# Fitting a minibinder to a GCN5 acetyltransferase

This site on a Bacillaceae GCN5 N-acetyltransferase poses a mixed chemical problem. Its helices bristle with lysine and arginine, its loops expose backbone and acidic side chains, and its strands mix polar residues with greasy ones. An 83-residue minibinder has to meet all of this with one small surface.

Target sequence: MDIRKAQQGDALGVAEVQVDTWHSTYSPIVPESYLQRMTYAGREKKWRKIIAAEQVYIASVPAEGIVGFIHGGPERSGLYAGFNQEVYALYIRKEHQGKGHGTRLLDAWRTGLLHRDVPVLVRVLEDNPACAFYEKKGAGRIDSQTVTIDGVDLEEAVYGWGDIRQIDF

Starting binder: MKYEVRLNDFDEPVEKNSFEELKEYLKKNLKKDSSGQIRILKDGKSIGMLGSLLYEGNFYFASKSKKIKEEVIKKLKEFLKER

Here is the predicted structure of the unmutated complex.
């Protein structure tokens, strides 16, 4: 199993992981209409653009190709003063979960950050089991808020690390 | 309220001084592969964010104000029906 920075040729594999894990993770949580609009081709186009400009790392296995990825960068919302960086997405195919891939992806992404103290946040729907993963990796809950996705109100936790470089994974 | 817009994540943000100005900007510039977000500003501070899937009409919206969220969602849905 390899962890590496994504390249342009990885866009389809990342898109497939995103679409498949959104369905496997969010099917009972977010509106089905939202999930059904996610297509491999549409997401591949978006990921080609993202990979060209932003930090994406992938996990791959020889027999299956890309099985997970992480995407992060500058904090997008501006709602949490002092948090400069955000993990936007961390997804692992269900069959490959519980094998340390998420930890290795998070470690690869944080190693690419500047050495400055940078607080990092991540947003996770409350009903997503990934909340436990971030807590286990030393993130603390800094807020809980109602978000609206495709007209449906859902509860979202905001987790943060004061200095993600100081956490021993 | 003001609006700080990035239609692509590495673009410099563009500030709009009203929803009408935001609407005209989106009419001209929003594309199928846009990947950015819109911050809602009051007194220079972010009070909400619209993210991803704006072109598709399915969007993520977070705000500390339920009233502002409802107002902005209503206006945005009307715009998306019009385009």
């Amino acid at each position: 199993m390899d962890i590496r920075k994504a390249q342009q040729g990885d866009a389809l594999g990342v898109a497939e992981v995103q679409v498949d894990t959104w369905h496997s993770t969010y099917s009972p949580i977010v509106p089905e209409s939202y999930l059904q609009r996610m297509t491999y081709a549409g997401r591949e186009k978006k990921w080609r653009k993202i990979i060209a400009a932003e930090q994406v790392y992938i996990a791959s296995v020889p027999a299956e190709g890309i099985v997970g990825f992480i995407h992060g960068g500058p904090e997008r919302s501006g709602l949490y003063a002092g948090f400069n960086q955000e993990v936007y997405a961390l997804y692992i195919r269900k069959e490959h979960q519980g094998k340390g891939h998420g930890t290795r992806l998070l470690d690869a992404w944080r190693t690419g950050l500047l050495h400055r103290d940078v607080p990092v946040l991540v947003r996770v729907l409350e009903d997503n089991p990934a909340c436990a993963f971030y807590e286990k990796k030393g993130a603390g809950r800094i807020d809980s808020q109602t978000v609206t996705i495709d007209g449906v109100d859902l509860e979202e936790a905001v987790y943060g690390w004061g200095d993600i470089r100081q956490i021993d994974f | 309220m003001k609006y700080e817009v990035r239609l692509n994540d590495f673009d410099e943000p563009v500030e709009k001084n009203s929803f009408e100005e935001l609407k005209e900007y989106l009419k001209k510039n929003l594309k199928k592969d846009s990947s950015g977000q819109i911050r809602i500003l009051k007194d220079g501070k972010s009070i909400g964010m619209l993210g991803s899937l704006l072109y598709e009409g399915n969007f993520y919206f977070a705000s500390k104000s339920k009233k502002i969220k409802e107002e902005v969602i209503k206006k945005l849905k009307e715009f998306l029906k019009e385009r």

Structures and outcomes here are computed, not measured: each verdict on binding comes from scoring a predicted interface.

At the start, binder loops face the target's helical residues from Y34 to A53, and binder Q37, R39, S46 and M49 meet the target's E75–G78 loop. Binder Y60 and F61 lie along the target strand around T148. Each variant is built on the running best and compared with it.

## 1. What does N58K/F59M/Y60F do?

It scores far below the starting design, which remains the running best. Originally, binder N58 hydrogen-bonds to target R37, while binder Y60 rests against target V147 and I149 and hydrogen-bonds to E156. The variant cannot be placed reliably. Phenylalanine lacks the hydroxyl for that bond, and lysine brings positive charge near an arginine, but neither can be singled out as the cause.

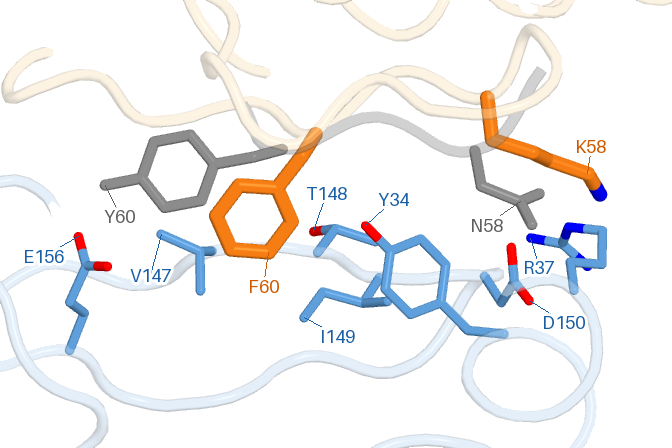
Binder N58K and Y60F near target Y34, R37, V147, I149 and E156, with old side chains in gray, new ones in orange and target residues in blue. These views use one predicted model apiece and draw its polar contacts as dashes; the text counts only contacts that most of the models share.

## 2. How does L53D fare?

Computed binding goes up, and L53D is carried forward. The binder's loop leucine leans on target Y34, whereas aspartate forms salt bridges with target R43 and K46. A carboxylate probably makes better use of this positively charged neighbourhood than a hydrocarbon can.

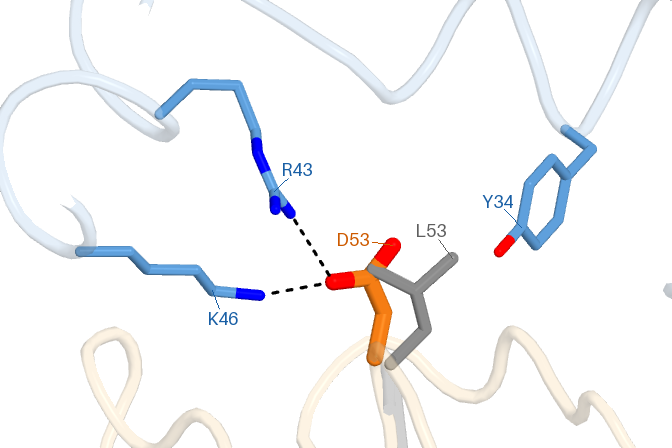
Binder L53D beside target Y34, R43 and K46.

## 3. What happens with Q37M/D53P?

The modelled interface deteriorates sharply, and both mutations are dropped. In the running best, binder strand residue Q37 lies against target R76 and binder D53 makes its salt bridges; the variant has no dependable pose. Proline removes the charge and restricts the loop backbone, a plausible cost, although methionine may contribute too.

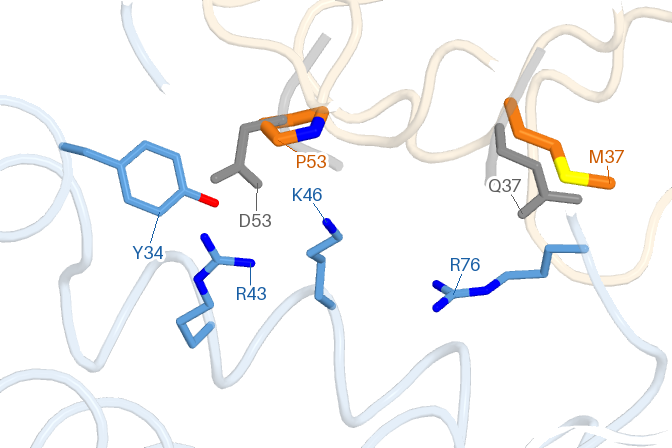
Binder D53P and Q37M with target Y34, R43, K46 and R76.

## 4. What is the effect of S46V?

This mutation is expected to reduce affinity greatly, so serine stays. From its strand, binder S46 hydrogen-bonds to the backbone of target S77 and sits against G78. Valine only grazes target S77 and L79, and binder R39 loses its bond to the target E75 backbone. A small hydroxyl seems to fit this loop in a way that a branched hydrocarbon cannot.

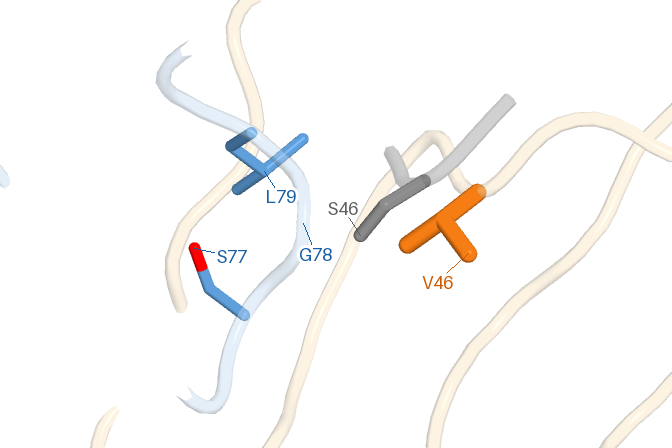
Binder S46V next to target S77, G78 and L79.

## 5. Where does N8E/R39H land?

It lands far below the running best in score and is discarded. Binder loop residue N8 normally hydrogen-bonds to target K49, and binder R39 reaches from its strand to the backbone of target E75 and R76. Histidine may be too short to replace arginine there, but with paired mutations and an uncertain pose, that remains an inference.

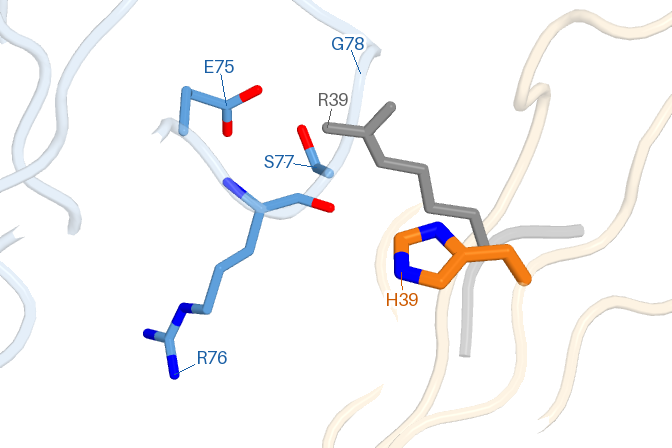
Binder R39H by target E75, R76, S77 and G78.

## 6. What comes of D9E/D33K/I47A?

Computed binding goes down steeply, leaving the running best unchanged. Beforehand, binder loop residue D9 sits near the like charge of target E54, binder D33 in another loop pairs with target K49, and binder strand residue I47 brushes target L79. No convincing placement emerges afterwards. D33K could turn attraction into repulsion, though its share of the loss is unknown.

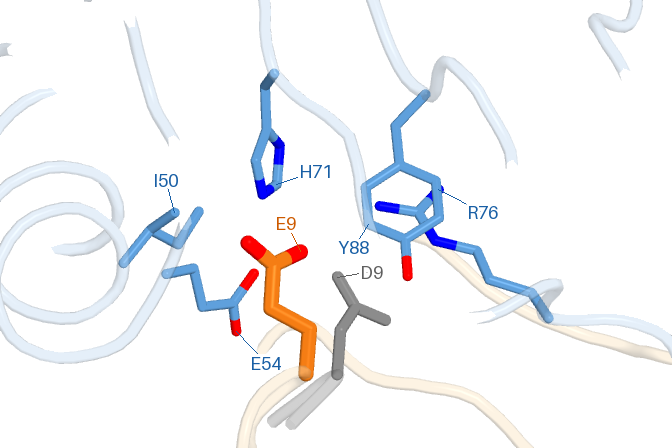
Binder D9E, with the variant laid onto the earlier design's pose, among target I50, E54, H71, R76 and Y88.

## 7. How does M49F/N58S compare?

The modelled interface improves, and both mutations join L53D in the running best. On its strand, binder F49 covers target R76 and S77 as methionine did, perhaps more snugly with its flat ring. Binder S58 stays against target Y34 and R37 but hydrogen-bonds to D150 instead of R37, and the neighbouring binder F59 backbone gains a bond to target D150. Either mutation, or both, could account for the gain.

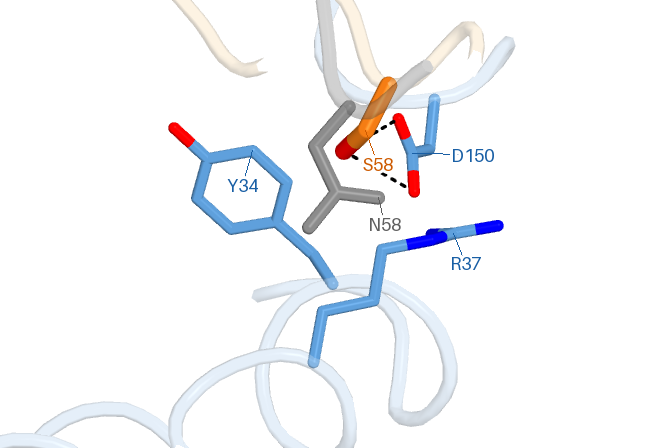
Binder N58S with target Y34, R37 and D150.

## 8. What does E56Y/F59K/S63T change?

This set of loop mutations is expected to reduce affinity and is left behind. Binder Y56 touches target R37 as glutamate did, but without the complementary charge. Binder K59 loses the backbone bonding that F59 has with target D150, while binder position 63 stays peripheral. Since lysine has the same backbone groups, the lost bonding suggests that the loop shifts.

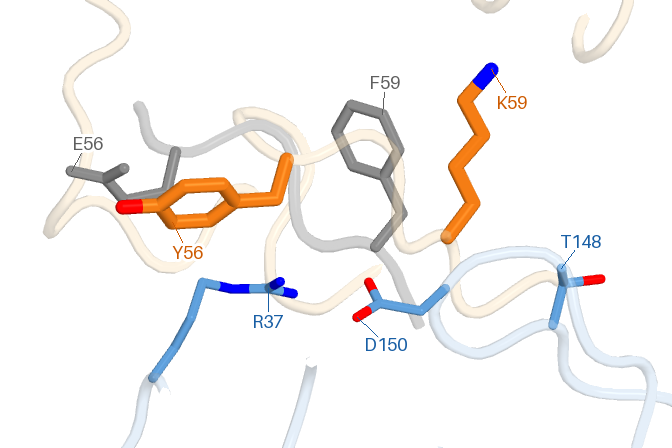
Binder F59K and E56Y near target R37, T148 and D150.

## 9. How does Q37W/A62Y/K64R perform?

It scores far below the running best and is not kept. Binder W37 still meets target R76, and binder R64 turns a faint contact with target D143 into a salt bridge. Where alanine hardly reached, binder strand residue Y62 contacts target R123, Q145 and V147 and hydrogen-bonds to E156. However, binder R39 loses bonds to the target E75 and S77 backbone, and binder F59 loses its backbone pairing with target D150. The added bulk may buy new contacts by displacing more useful ones.

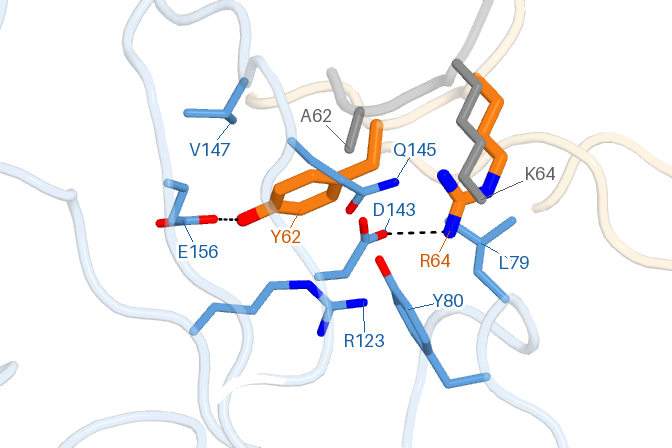
Binder A62Y and K64R facing target R123, D143, Q145, V147 and E156.

## 10. What follows from S46V/F61I?

Computed binding goes down a long way, so the running best stands. Binder V46 again gives up the bond to target S77. Binder I61 loses the backbone pairing that F61 makes with target T148 and only skims Q145 and T146. Because S46V alone was already very costly, this variant says little about isoleucine itself.

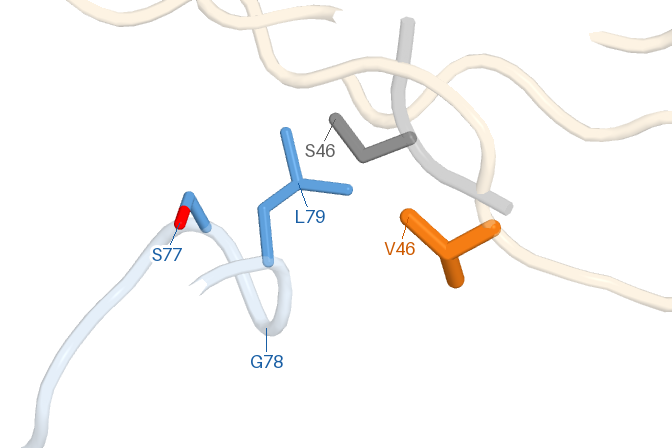
Binder S46V alongside target S77, G78 and L79.

## 11. What about D33E/S58Y/F61S?

The modelled interface deteriorates, and the variant is set aside. Binder E33 makes fuller contact with target K49 than aspartate does here, and binder S61 retains the backbone bond to target T148. Binder Y58 stays against target Y34 and R37 but bonds to R37 instead of D150, and binder F59 also loses a bond to that aspartate. A looser hold on target D150 is one possible explanation.

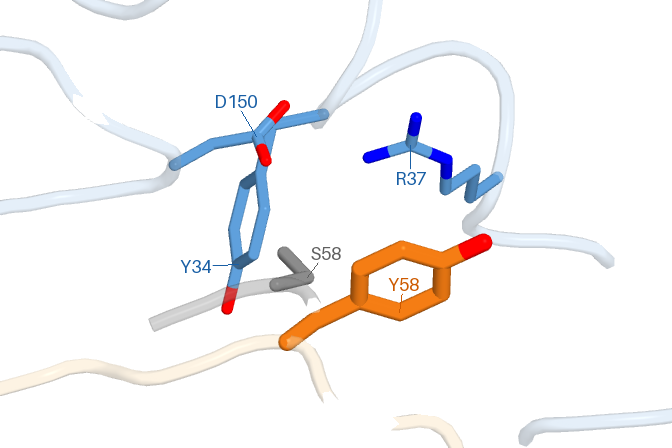
Binder S58Y beside target Y34, R37 and D150.

## 12. How does D33S/S46V/S63I turn out?

It is expected to reduce affinity substantially, and none of it is retained. Binder loop positions 33 and 63 go from marginal contact to nothing consistent. Binder V46 now rests against target G78 and L79 but lacks serine's bond to S77, while binder F59 loses its bonds to target D150. The result fits the earlier cost of S46V, though the other mutations may add to it.

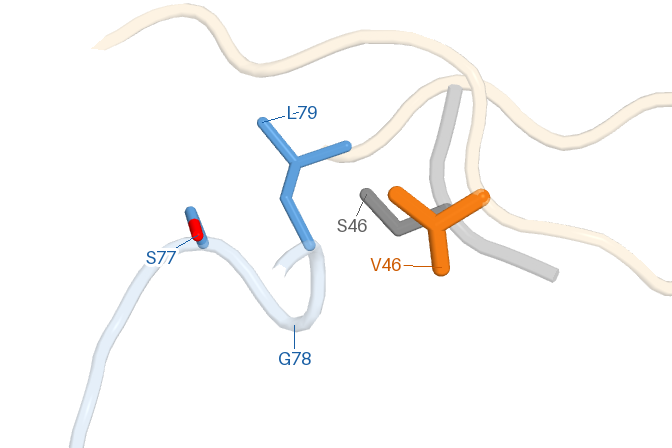
Binder S46V with target residues S77, G78 and L79.

## 13. What does F49V do?

The variant scores below the running best, so phenylalanine remains. Binder F49 spans target R76 and S77, whereas valine reaches only S77. Methionine also reached both, which suggests that this position needs enough length to lie along the arginine, beyond simply being hydrophobic.

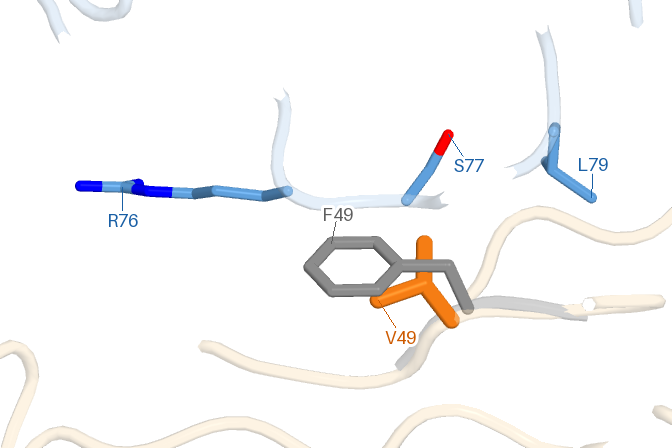
Binder F49V near target R76, S77 and L79.

## 14. What happens with K32E/S35I/F61I?

Computed binding goes up, and all three mutations enter the running best. Binder K32 had no lasting contact, but E32 forms a salt bridge with target K45 and a backbone hydrogen bond to K46. In the same binder loop, S35 merely brushed target K46, while I35 settles against target I50. Binder I61 keeps the backbone bond to target T148 and adds close packing there. Charge matching and nonpolar contact probably both help, but their contributions are not separated.

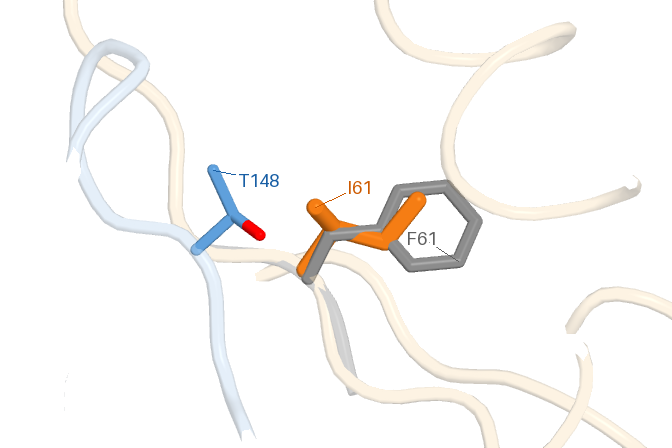
Binder F61I next to target T148.

## 15. Where does D33L/Y60G leave the design?

The modelled interface deteriorates severely, and neither mutation survives. Binder D33 has a salt bridge and backbone bond to target K49, whereas leucine makes no stable contact; the link from binder E32 to target K45 disappears too. Glycine at binder position 60 gives up tyrosine's contacts with target V147, I149 and E156, only grazing T148, and may also loosen the strand. Either loss could be serious.

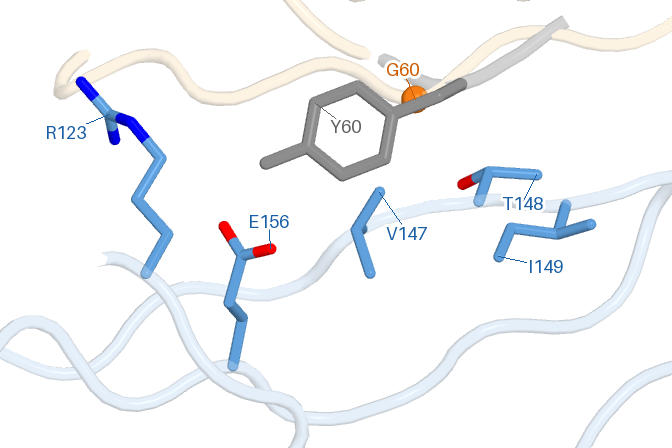
Binder Y60G among target R123, V147, T148, I149 and E156.

## 16. What is the effect of K69W?

It is expected to reduce affinity, so lysine is kept. From a binder helix, K69 hydrogen-bonds to the target T146 backbone and to T148. Tryptophan finds no regular partner, and the salt bridge between binder D9 and target R76 is also lost. Lysine's flexible chain probably delivers a hydrogen-bond donor where a rigid ring cannot.

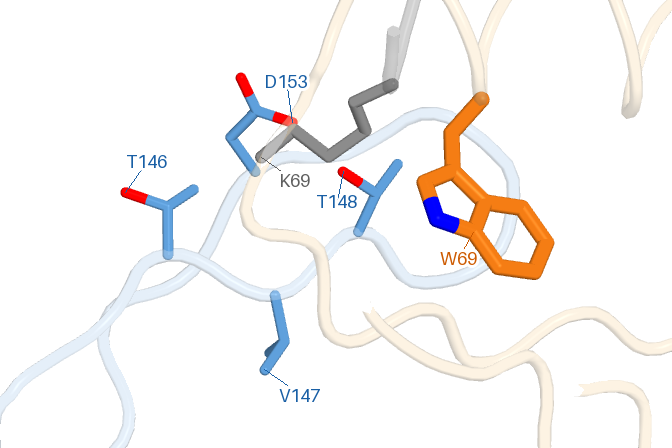
Binder K69W by target T146, V147, T148 and D153.

## 17. How does Q37F compare?

It scores about level with the running best, which keeps glutamine. Both side chains lie against target R76, and binder I35 picks up a contact with target K46 without evident benefit. Binder position 37 appears to accept either an amide or a phenyl ring.

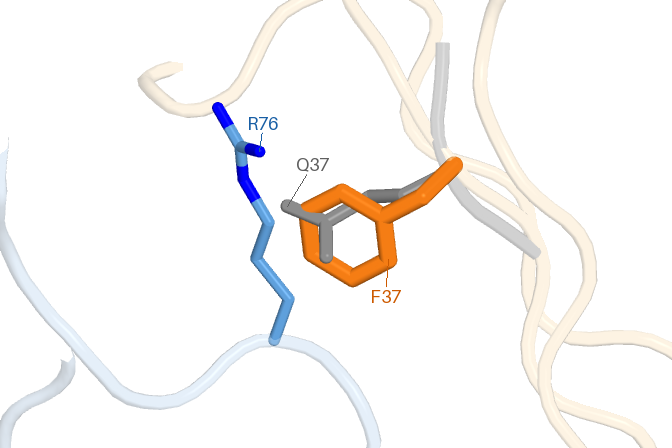
Binder Q37F beside target R76.

## What does this target want from a binder?

The overall best is variant 14, which carries K32E/S35I/M49F/L53D/N58S/F61I relative to the start. It scores far above the starting design, and its interface is predicted with confidence.

Final binder: MKYEVRLNDFDEPVEKNSFEELKEYLKKNLKEDSIGQIRILKDGKSIGFLGSDLYEGSFYIASKSKKIKEEVIKKLKEFLKER

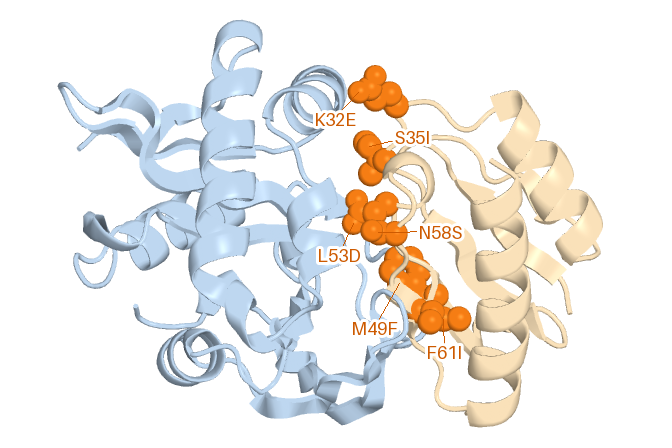
The whole final complex, with the target in pale blue, the binder in pale orange and side chains that differ from the start as orange spheres.

Opposite the target's basic helical surface, the predictions favor acidic binder loops. Binder E32, D33, D53 and E56 pair with target K45, K49, R43 and K46, respectively, although only L53D shows its benefit in isolation. Nearby, binder I35 offers a nonpolar partner for target I50.

At the target's E75–G78 loop, they favor hydrogen-bond donors aimed at the backbone: a long arginine at binder position 39 and a small serine at 46. Binder position 49 does better with phenylalanine, which reaches target R76, than with valine, while binder position 37 takes glutamine or phenylalanine about equally well.

Along the target's T146–D150 stretch, the favored design pairs backbones through binder F59 and I61. Binder S58 bonds to target D150, binder Y60 covers target V147 and I149 while bonding to E156, and binder K69 supplies a flexible donor.

The clearest binder mutations to avoid are S46V, F49V and K69W, each unfavorable alone. Combined variants also caution against removing the acids at binder positions 33 and 53, replacing binder R39 or Y60, and adding bulk in several places at once. Overall, the predictions favor new contacts that leave the existing backbone hydrogen bonds in place.